# A nanobody against the C2 domain of Copine-E

The starting design is a nanobody (VHH) that lies across strands and neighbouring loops of its target, the C2 domain of Copine-E from Dictyostelium discoideum. All structures and outcomes here are computed predictions, with nothing measured in a lab.

Target sequence: QTGTIEIIAEEIQETGQNIILKLQGSKLDKKDLFSSDPFFKIFKSSANGNLLVYQSPVIKSNINPIYNPIIFKLEEFNGGDMFRELTFEFWDYDTIGDNDFIGSFKTTTDEILKGQVREFTL

Starting design: EVQLVESGGGLVQPGGSLTLSCAASGFTSSINLMAWYRQAPGKKRELVAGVPSDGSTQYMDSVKGRFTISRDNAKNSVYLQMNSLRAEDTAVYYCAANTDDWDLDWYWGQGTLVTVSS

Co-folded model of the target and the binder:
Amino acid sequence: QTGTIEIIAEEIQETGQNIILKLQGSKLDKKDLFSSDPFFKIFKSSANGNLLVYQSPVIKSNINPIYNPIIFKLEEFNGGDMFRELTFEFWDYDTIGDNDFIGSFKTTTDEILKGQVREFTL
Amino acid sequence: EVQLVESGGGLVQPGGSLTLSCAASGFTSSINLMAWYRQAPGKKRELVAGVPSDGSTQYMDSVKGRFTISRDNAKNSVYLQMNSLRAEDTAVYYCAANTDDWDLDWYWGQGTLVTVSS
């Protein structure tokens, strides 16, 4: 069964340039052990490669994580460009070894900022 | 009925300190994110500091090192300790909150005025 991610994001009215983003995952288990310590990173594309925008906390022992909402300034999130490519990478945290890659997807602020939950397959 | 009630605003000299408090009531869903915004005349509201339920804090650059956000989950309350106040900190300060539901509704208090002036 393939892991999935659900995202919803909205502009926070009266602020002009703040958005709030909520994200949760399902079945984020890379090793078939039904155990994972997932976290994610968000990157925005640039001329010189991908730039890190955000790294989430690790959620211990949970392959169905629900992350706290995050406030972003649009300029920091996408450089002010609603169509800039964003990459969401999902990783399994290891205290002893290297973190294990779970999967990723690409999207844009325009796609996720439509006021409804968006679903992505890893 | 959802309410966010701020207190602690007032007039203070430059270099002074204030503590803002906000008590939330009437929420039927868990409050996840609590934040302080501020709005100076003619400007849009700007995030000052935020804290989700896991305690990870976010601050705007101009207040880092001077302001501290904290929350008491048992009292559904959030606080903003403001030190080394400057004239540019003059604004109406708003408490804000978001719940765990997927509709992303934001709730705002009525605001408390902070004036930093000689």
């Amino acid at each position: 069964q393939t892991g999935t991610i659900e995202i919803i994001a909205e502009e926070i009215q009266e602020t002009g340039q703040n958005i709030i983003l909520k994200l949760q995952g399902s079945k984020l288990d890379k090793k078939d052990l039904f155990s994972s310590d997932p976290f994610f990173k968000i990157f925005k594309s640039s001329a010189n490669g991908n730039l890190l925008v955000y790294q989430s906390p690790v959620i211990k022992s949970n392959i169905n994580p629900i992350y706290n909402p995050i406030i972003f300034k649009l300029e920091e999130f996408n450089g002010g460009d609603m169509f800039r490519e964003l990459t969401f990478e999902f990783w399994d945290y290891d205290t002893i070894g290297d973190n294990d890659f779970i999967g990723s997807f690409k999207t844009t602020t325009d796609e996720i900022l439509k006021g409804q939950v968006r679903e992505f397959t890893l | 009925e959802v309410q966010l009630v701020e207190s602690g605003g007032g007039l203070v000299q430059p270099g002074g300190s204030l503590t803002l408090s906000c008590a939330a009531s009437g929420f039927t869903s868990s409050i996840n994110l609590m934040a302080w915004y501020r709005q100076a005349p003619g400007k849009k509201r700007e995030l000052v500091a935020g804290v989700p339920s896991d305690g990870s804090t976010q601050y705007m650059d101009s207040v880092k090192g001077r302001f501290t956000i904290s929350r008491d989950n048992a009292k559904n309350s959030v606080y903003l300790q403001m030190n080394s106040l400057r004239a540019e900190d003059t604004a109406v300060y708003y408490c804000a909150a978001n719940t765990d539901d997927w509709d992303l509704d934001w709730y705002w208090g009525q605001g408390t005025l902070v004036t930093v002036s000689s």

Numbering runs sequentially along each chain, not by an antibody scheme. The binder's third binding loop, CDR3, covers the target's strands around Ile8, Ile20 and Lys22. CDR1 and CDR2 meet target Asn68, Pro69 and Ile71, while the framework lies against target Glu14 and Thr15.

Each mutant is compared with the baseline, the best design so far. A swap is carried forward only if it ranks better.

## CDR3 and CDR2

Problem: How does Asp101→Tyr in CDR3 fare?

Solution: It ranks far worse. Asp101 only grazes target Lys22, yet with tyrosine the binder cannot be placed reliably. So slight a contact explains little, though the aspartate may support the loop's shape or complement the lysine's charge.

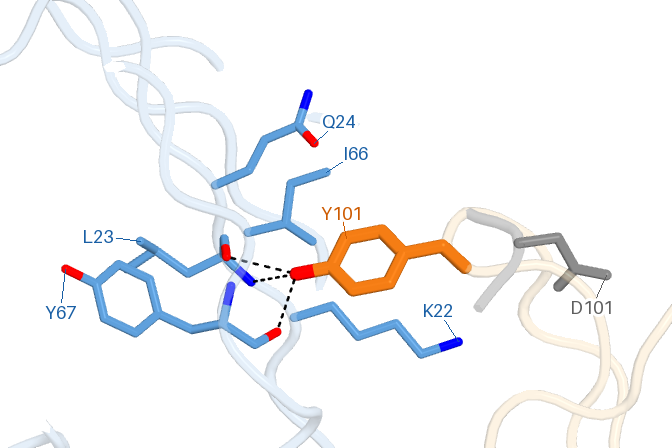
Asp101→Tyr near target Lys22, Gln24 and Tyr67, with the old side chain gray, the new one orange and target residues blue. Only one of the repeated predictions is pictured each time, with dashes for its possible hydrogen bonds; only those that persist from model to model count as bonds in the text.

Problem: What follows from Asn98→Val in CDR3?

Solution: The mutant ranks better and becomes the baseline. Both side chains rest on target Ile20, and nonpolar valine probably suits that hydrocarbon surface better than a polar amide does. The gain comes despite binder Leu104 losing contact with target Ala9.

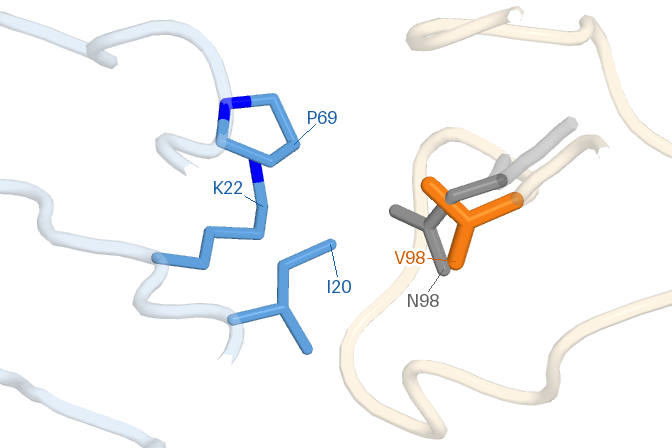
Asn98→Val beside target Ile20, Lys22 and Pro69.

Problem: What does Pro52→Asp do in CDR2?

Solution: It ranks better and joins Val98 in the baseline. Proline simply lies against target Asn68, whereas aspartate keeps that contact and adds a hydrogen bond, a plausible source of the gain. Binder Asn32 now also touches Asn68, and binder Leu104 regains target Ala9.

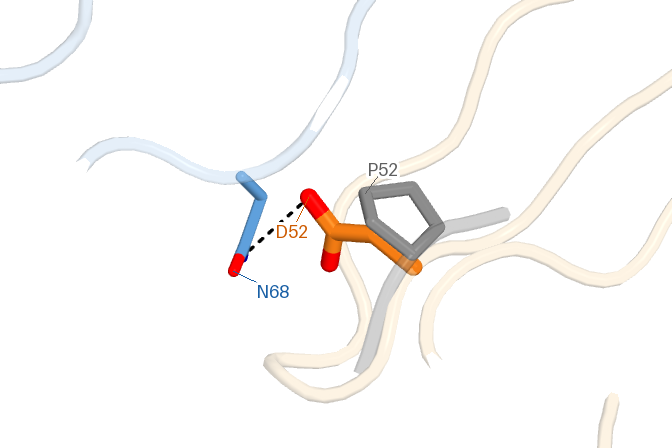
Pro52→Asp beside target Asn68.

Problem: Where does Val98→Tyr in CDR3 rank?

Solution: Worse than the baseline. Valine by now touches both Ile20 and Pro69 of the target, but tyrosine keeps only Ile20. A compact nonpolar side chain seems to fit between them better than a long aromatic one.

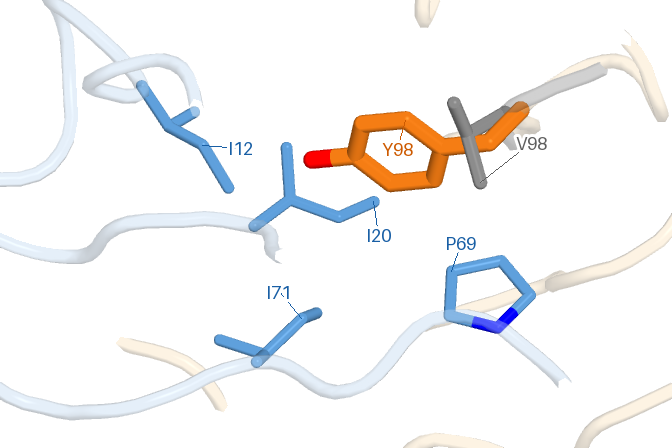
Val98→Tyr among target Ile12, Ile20, Pro69 and Ile71.

## The target's Asn68 loop and nearby strands

Problem: How does Asn32→Phe in CDR1 compare?

Solution: This swap ranks far worse. In the baseline, Asn32 hydrogen-bonds to target Asn68. Phenylalanine still touches target Asn68 and Pro69 but cannot form that bond. Contacts also disappear elsewhere, including binder Asp52's packing against Asn68 and binder Leu47's against target Ile71, suggesting that the ring disturbs the wider fit.

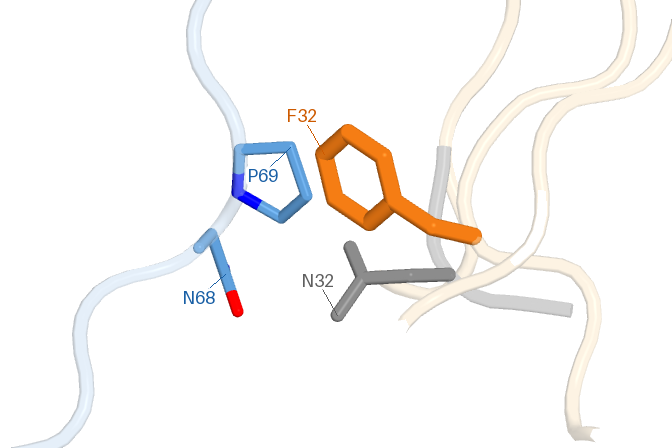
Asn32→Phe beside target Asn68 and Pro69.

Problem: What is the effect of Leu104→Arg in CDR3?

Solution: The design ranks far worse. Leucine nestles among target Ile8, Ala9, Glu10, Ile20 and Lys22, while the arginine mutant has no dependable predicted arrangement on the target. A long, charged side chain is probably hard to bury between the isoleucines, even with a glutamate nearby.

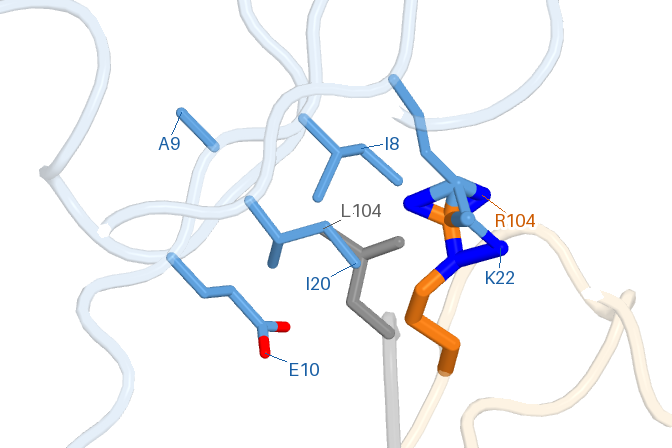
Leu104→Arg with target Ile8, Glu10, Ile20 and Lys22.

Problem: What happens with Asp52→His in CDR2?

Solution: The ranking is about the same, so Asp52 stays. Histidine gives up the hydrogen bond to target Asn68 but still touches it, and bonds to the backbone of target Pro69 instead. Binder Ser56 also picks up a bond to Asn68. These new polar contacts may offset what is lost.

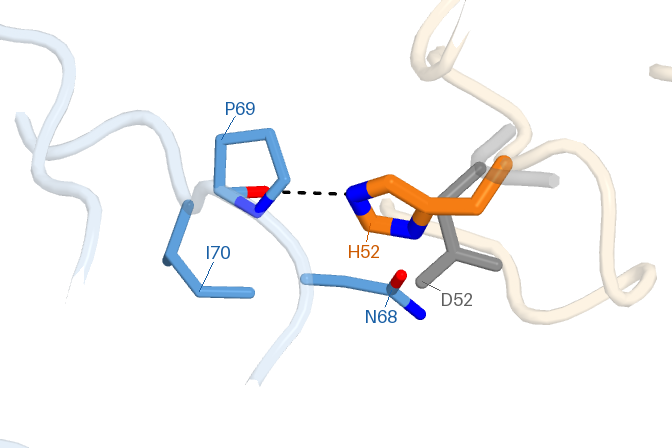
Asp52→His near target Asn68, Pro69 and Ile70.

Problem: How does Asn32→Leu in CDR1 turn out?

Solution: It ranks far worse. Leucine keeps the contact with target Pro69 but neither touches nor hydrogen-bonds to target Asn68. Since leucine is close to asparagine in size, the missing amide is a likelier cause than bulk.

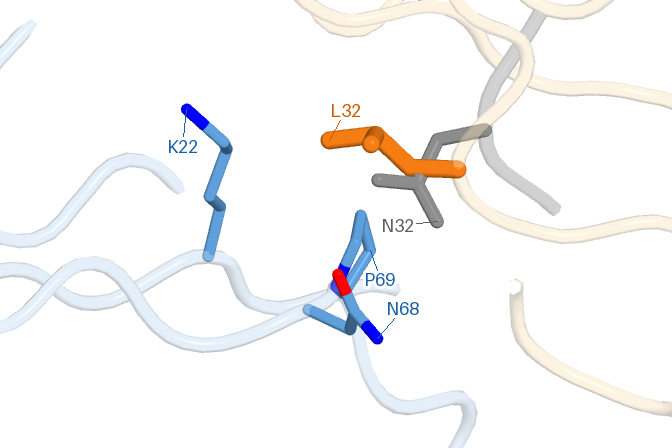
Asn32→Leu with target Lys22, Asn68 and Pro69.

Problem: Where does Leu104→Ala in CDR3 leave the design?

Solution: The mutant ranks far worse, and its position on the target becomes uncertain. Alanine's methyl group presumably cannot fill the space that leucine occupies between target Ile8 and Ile20. Being nonpolar appears not to be enough here.

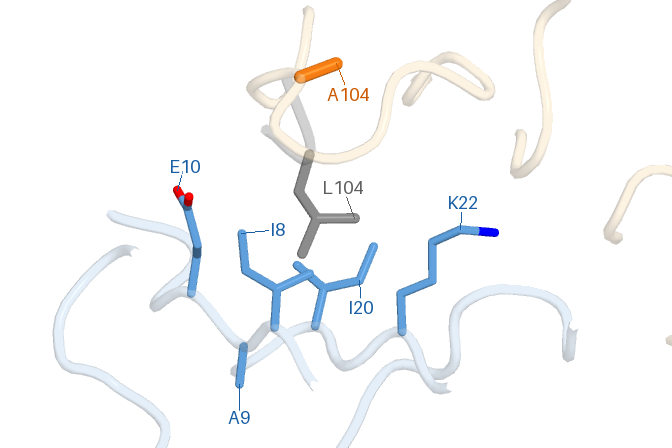
Leu104→Ala laid onto the baseline's pose, near target Ile8, Ala9 and Ile20.

Problem: What comes of Leu33→Trp in CDR1?

Solution: Tryptophan ranks worse. It keeps leucine's contact with target Ile71 and adds packing on target Pro69, plus a hydrogen bond to that residue's backbone. However, binder Leu47, Asp52 and Leu104 lose packing against target Ile71, Asn68 and Glu10, respectively. The large ring may win its contacts at its neighbours' expense.

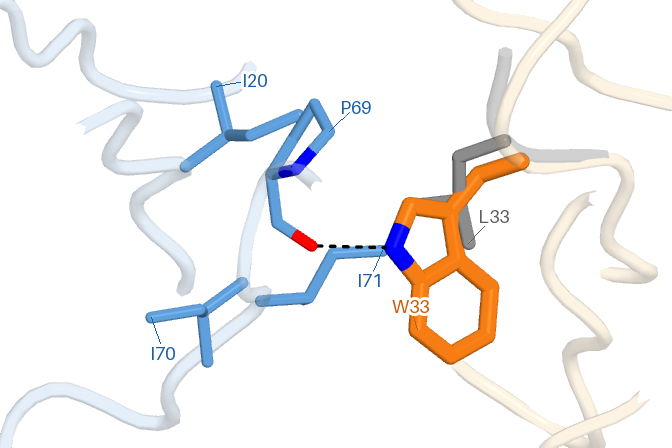
Leu33→Trp beside target Ile20, Pro69 and Ile71.

Problem: How does Asp103→Ile in CDR3 rank?

Solution: About level with the baseline, which keeps Asp103. Aspartate only brushes target Ile8, and isoleucine only brushes target Glu10. A few contacts shift elsewhere, but this side chain seems too peripheral for its chemistry to matter much.

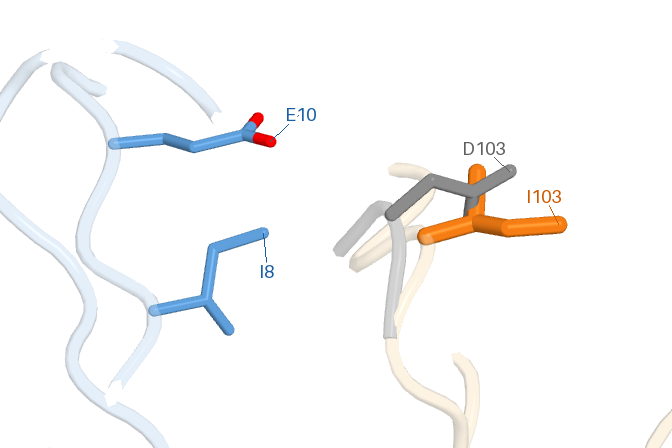
Asp103→Ile near target Ile8 and Glu10.

Problem: What does Asn32→Asp do in CDR1?

Solution: It ranks far worse. Aspartate stays against target Pro69 and gains a salt bridge to target Lys22, but lets go of target Asn68. Binder Tyr37 also loses its hydrogen bond to target Asn18. The new charge pair apparently cannot make up for the lost bonds.

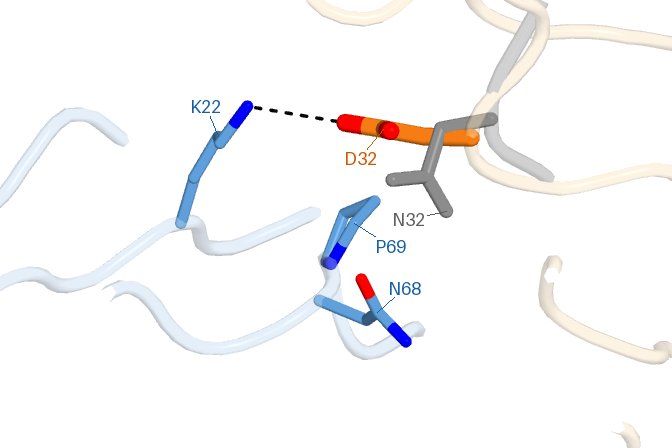
Asn32→Asp among target Lys22, Asn68 and Pro69.

Problem: How does Asn32→Glu fare at the same position?

Solution: Glutamate ranks worse. It preserves packing against target Asn68 and Pro69 but lacks the hydrogen bond, perhaps because a carboxylate cannot donate one as an amide can. The contacts do not clearly explain why it costs less than the other swaps here.

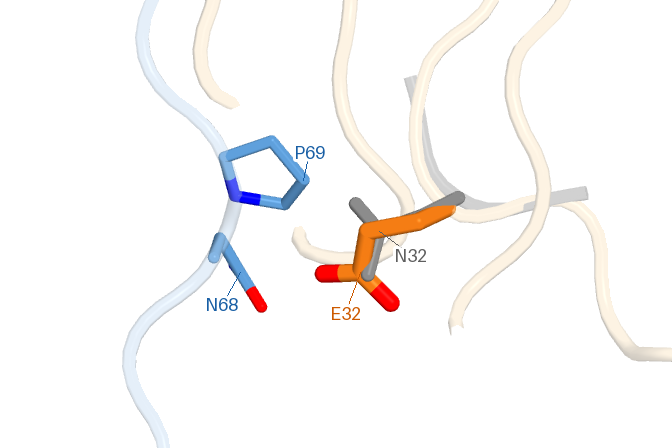
Asn32→Glu beside target Asn68 and Pro69.

## CDR3 over the target's strands

Problem: What results from Trp102→Phe in CDR3?

Solution: The ranking hardly moves, and Trp102 remains. Both rings lie across target Glu6, Ile7, Ile8, Lys22, Gln24 and Val117, and phenylalanine also reaches target Leu23. Either flat aromatic side chain seems able to cover this patch.

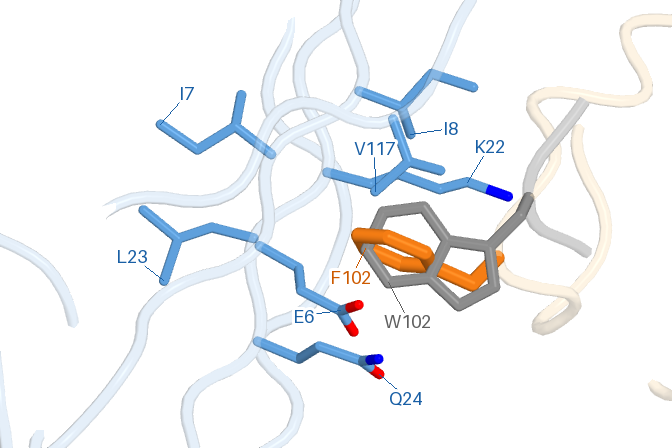
Trp102→Phe with target Glu6, Ile8, Lys22 and Gln24.

Problem: How does Leu104→Val in CDR3 compare?

Solution: Valine ranks better and enters the baseline alongside Asp52 and Val98. It holds on to target Ile8, Ala9, Glu10 and Ile20 but no longer reaches Lys22, and binder Val98 loses target Ile20. These losses do not explain the gain, though a shorter, branched side chain may seat more comfortably against the strands.

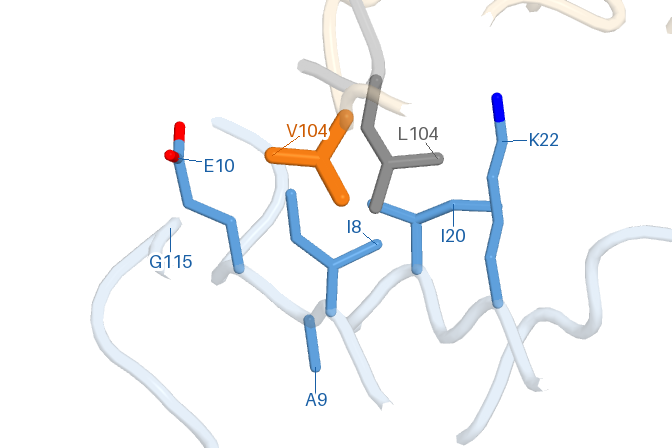
Leu104→Val among target Ile8, Ala9, Glu10 and Ile20.

Problem: What follows from Val104→Phe at that position?

Solution: The mutant ranks far worse. Phenylalanine keeps valine's contacts and extends to target Leu21 and Lys22. Yet backbone hydrogen bonds vanish between binder Arg45 and target Glu14, and between binder Thr99 and target Lys22, while binder Val98 leaves target Pro69. The ring probably overfills the site and shifts the binder.

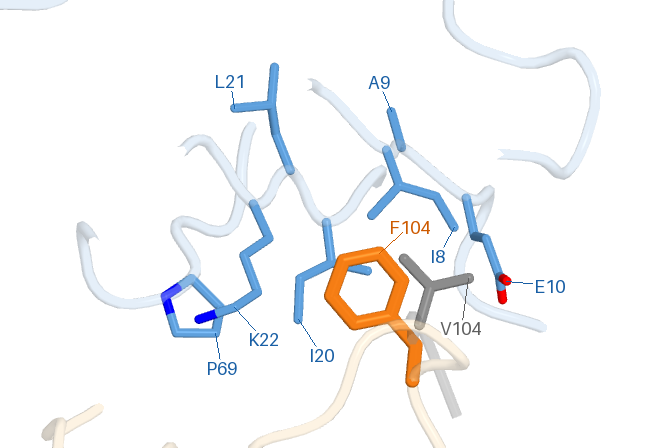
Val104→Phe with target Ile8, Ile20, Leu21 and Lys22.

Problem: Where does Thr99→Ile in CDR3 rank?

Solution: Far worse than the baseline. The backbone hydrogen bond to target Lys22 survives, and changes elsewhere are mixed. Binder Asp101 gains a salt bridge to that lysine, Val98 trades target Pro69 for Ile20, and binder Val104 loses target Ala9. The contacts offer no clear cause, though threonine's hydroxyl may help shape the loop.

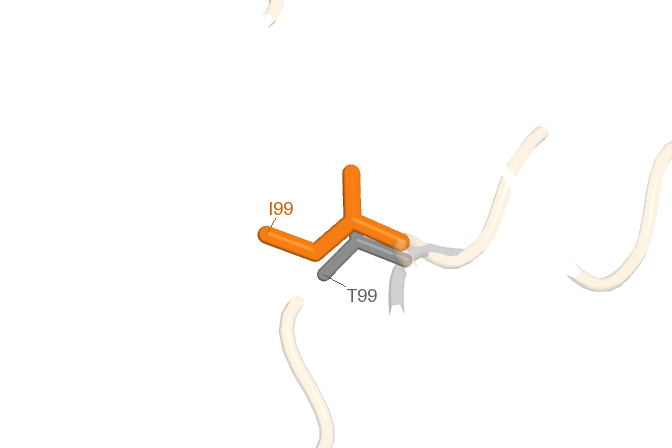
Thr99→Ile, with no target residue near enough to draw.

Problem: What is the effect of Trp102→Asp in CDR3?

Solution: It ranks far worse. In this baseline, tryptophan spreads over target Glu6, Ile8, Lys22, Leu23 and Gln24, whereas aspartate yields no trustworthy model of the complex. A small carboxylate probably cannot replace a ring's broad packing, and target Glu6 may repel it.

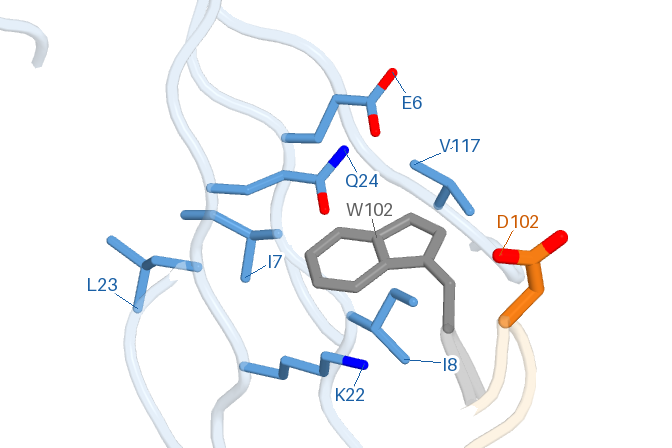
Trp102→Asp near target Glu6, Ile8, Lys22 and Gln24.

## The whole interface

The best design carries Pro52→Asp, Asn98→Val and Leu104→Val. It ranks far better than the start, and its interface is predicted with confidence.

Final design: EVQLVESGGGLVQPGGSLTLSCAASGFTSSINLMAWYRQAPGKKRELVAGVDSDGSTQYMDSVKGRFTISRDNAKNSVYLQMNSLRAEDTAVYYCAAVTDDWDVDWYWGQGTLVTVSS

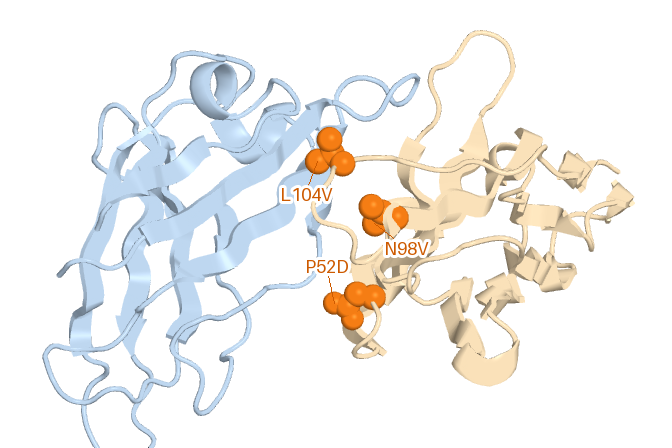
The final complex, with the target pale blue, the binder pale orange and side chains that differ from the start as orange spheres.

On the target's strands, the predictions favor nonpolar CDR3 side chains of well-matched size. Binder position 102 suits an aromatic ring, either tryptophan or phenylalanine. Position 104, between target Ile8 and Ile20, does best with valine, ahead of leucine, and position 98 prefers valine to asparagine or tyrosine. Binder Thr99 and Asp101 are worth keeping although their final hydrogen bonds run through the backbone, while position 103 accepts aspartate or isoleucine.

Around target Asn68 and Pro69, the predictions favor hydrogen-bonding partners: asparagine at binder position 32, and aspartate or histidine at 52. Binder Leu33 and Leu47 cover target Ile71. Binder Tyr37, Arg45, Asp54, Trp106 and Trp108 also contribute to the modelled interface, though they, like Leu47, are not varied here.

The predictions weigh against replacing binder Asn32, putting large rings at 33, 98, 101 or 104, shrinking 104 to alanine, and placing aspartate at 102 or arginine at 104. They favor a side chain that preserves the surrounding fit over one that merely touches more of the target.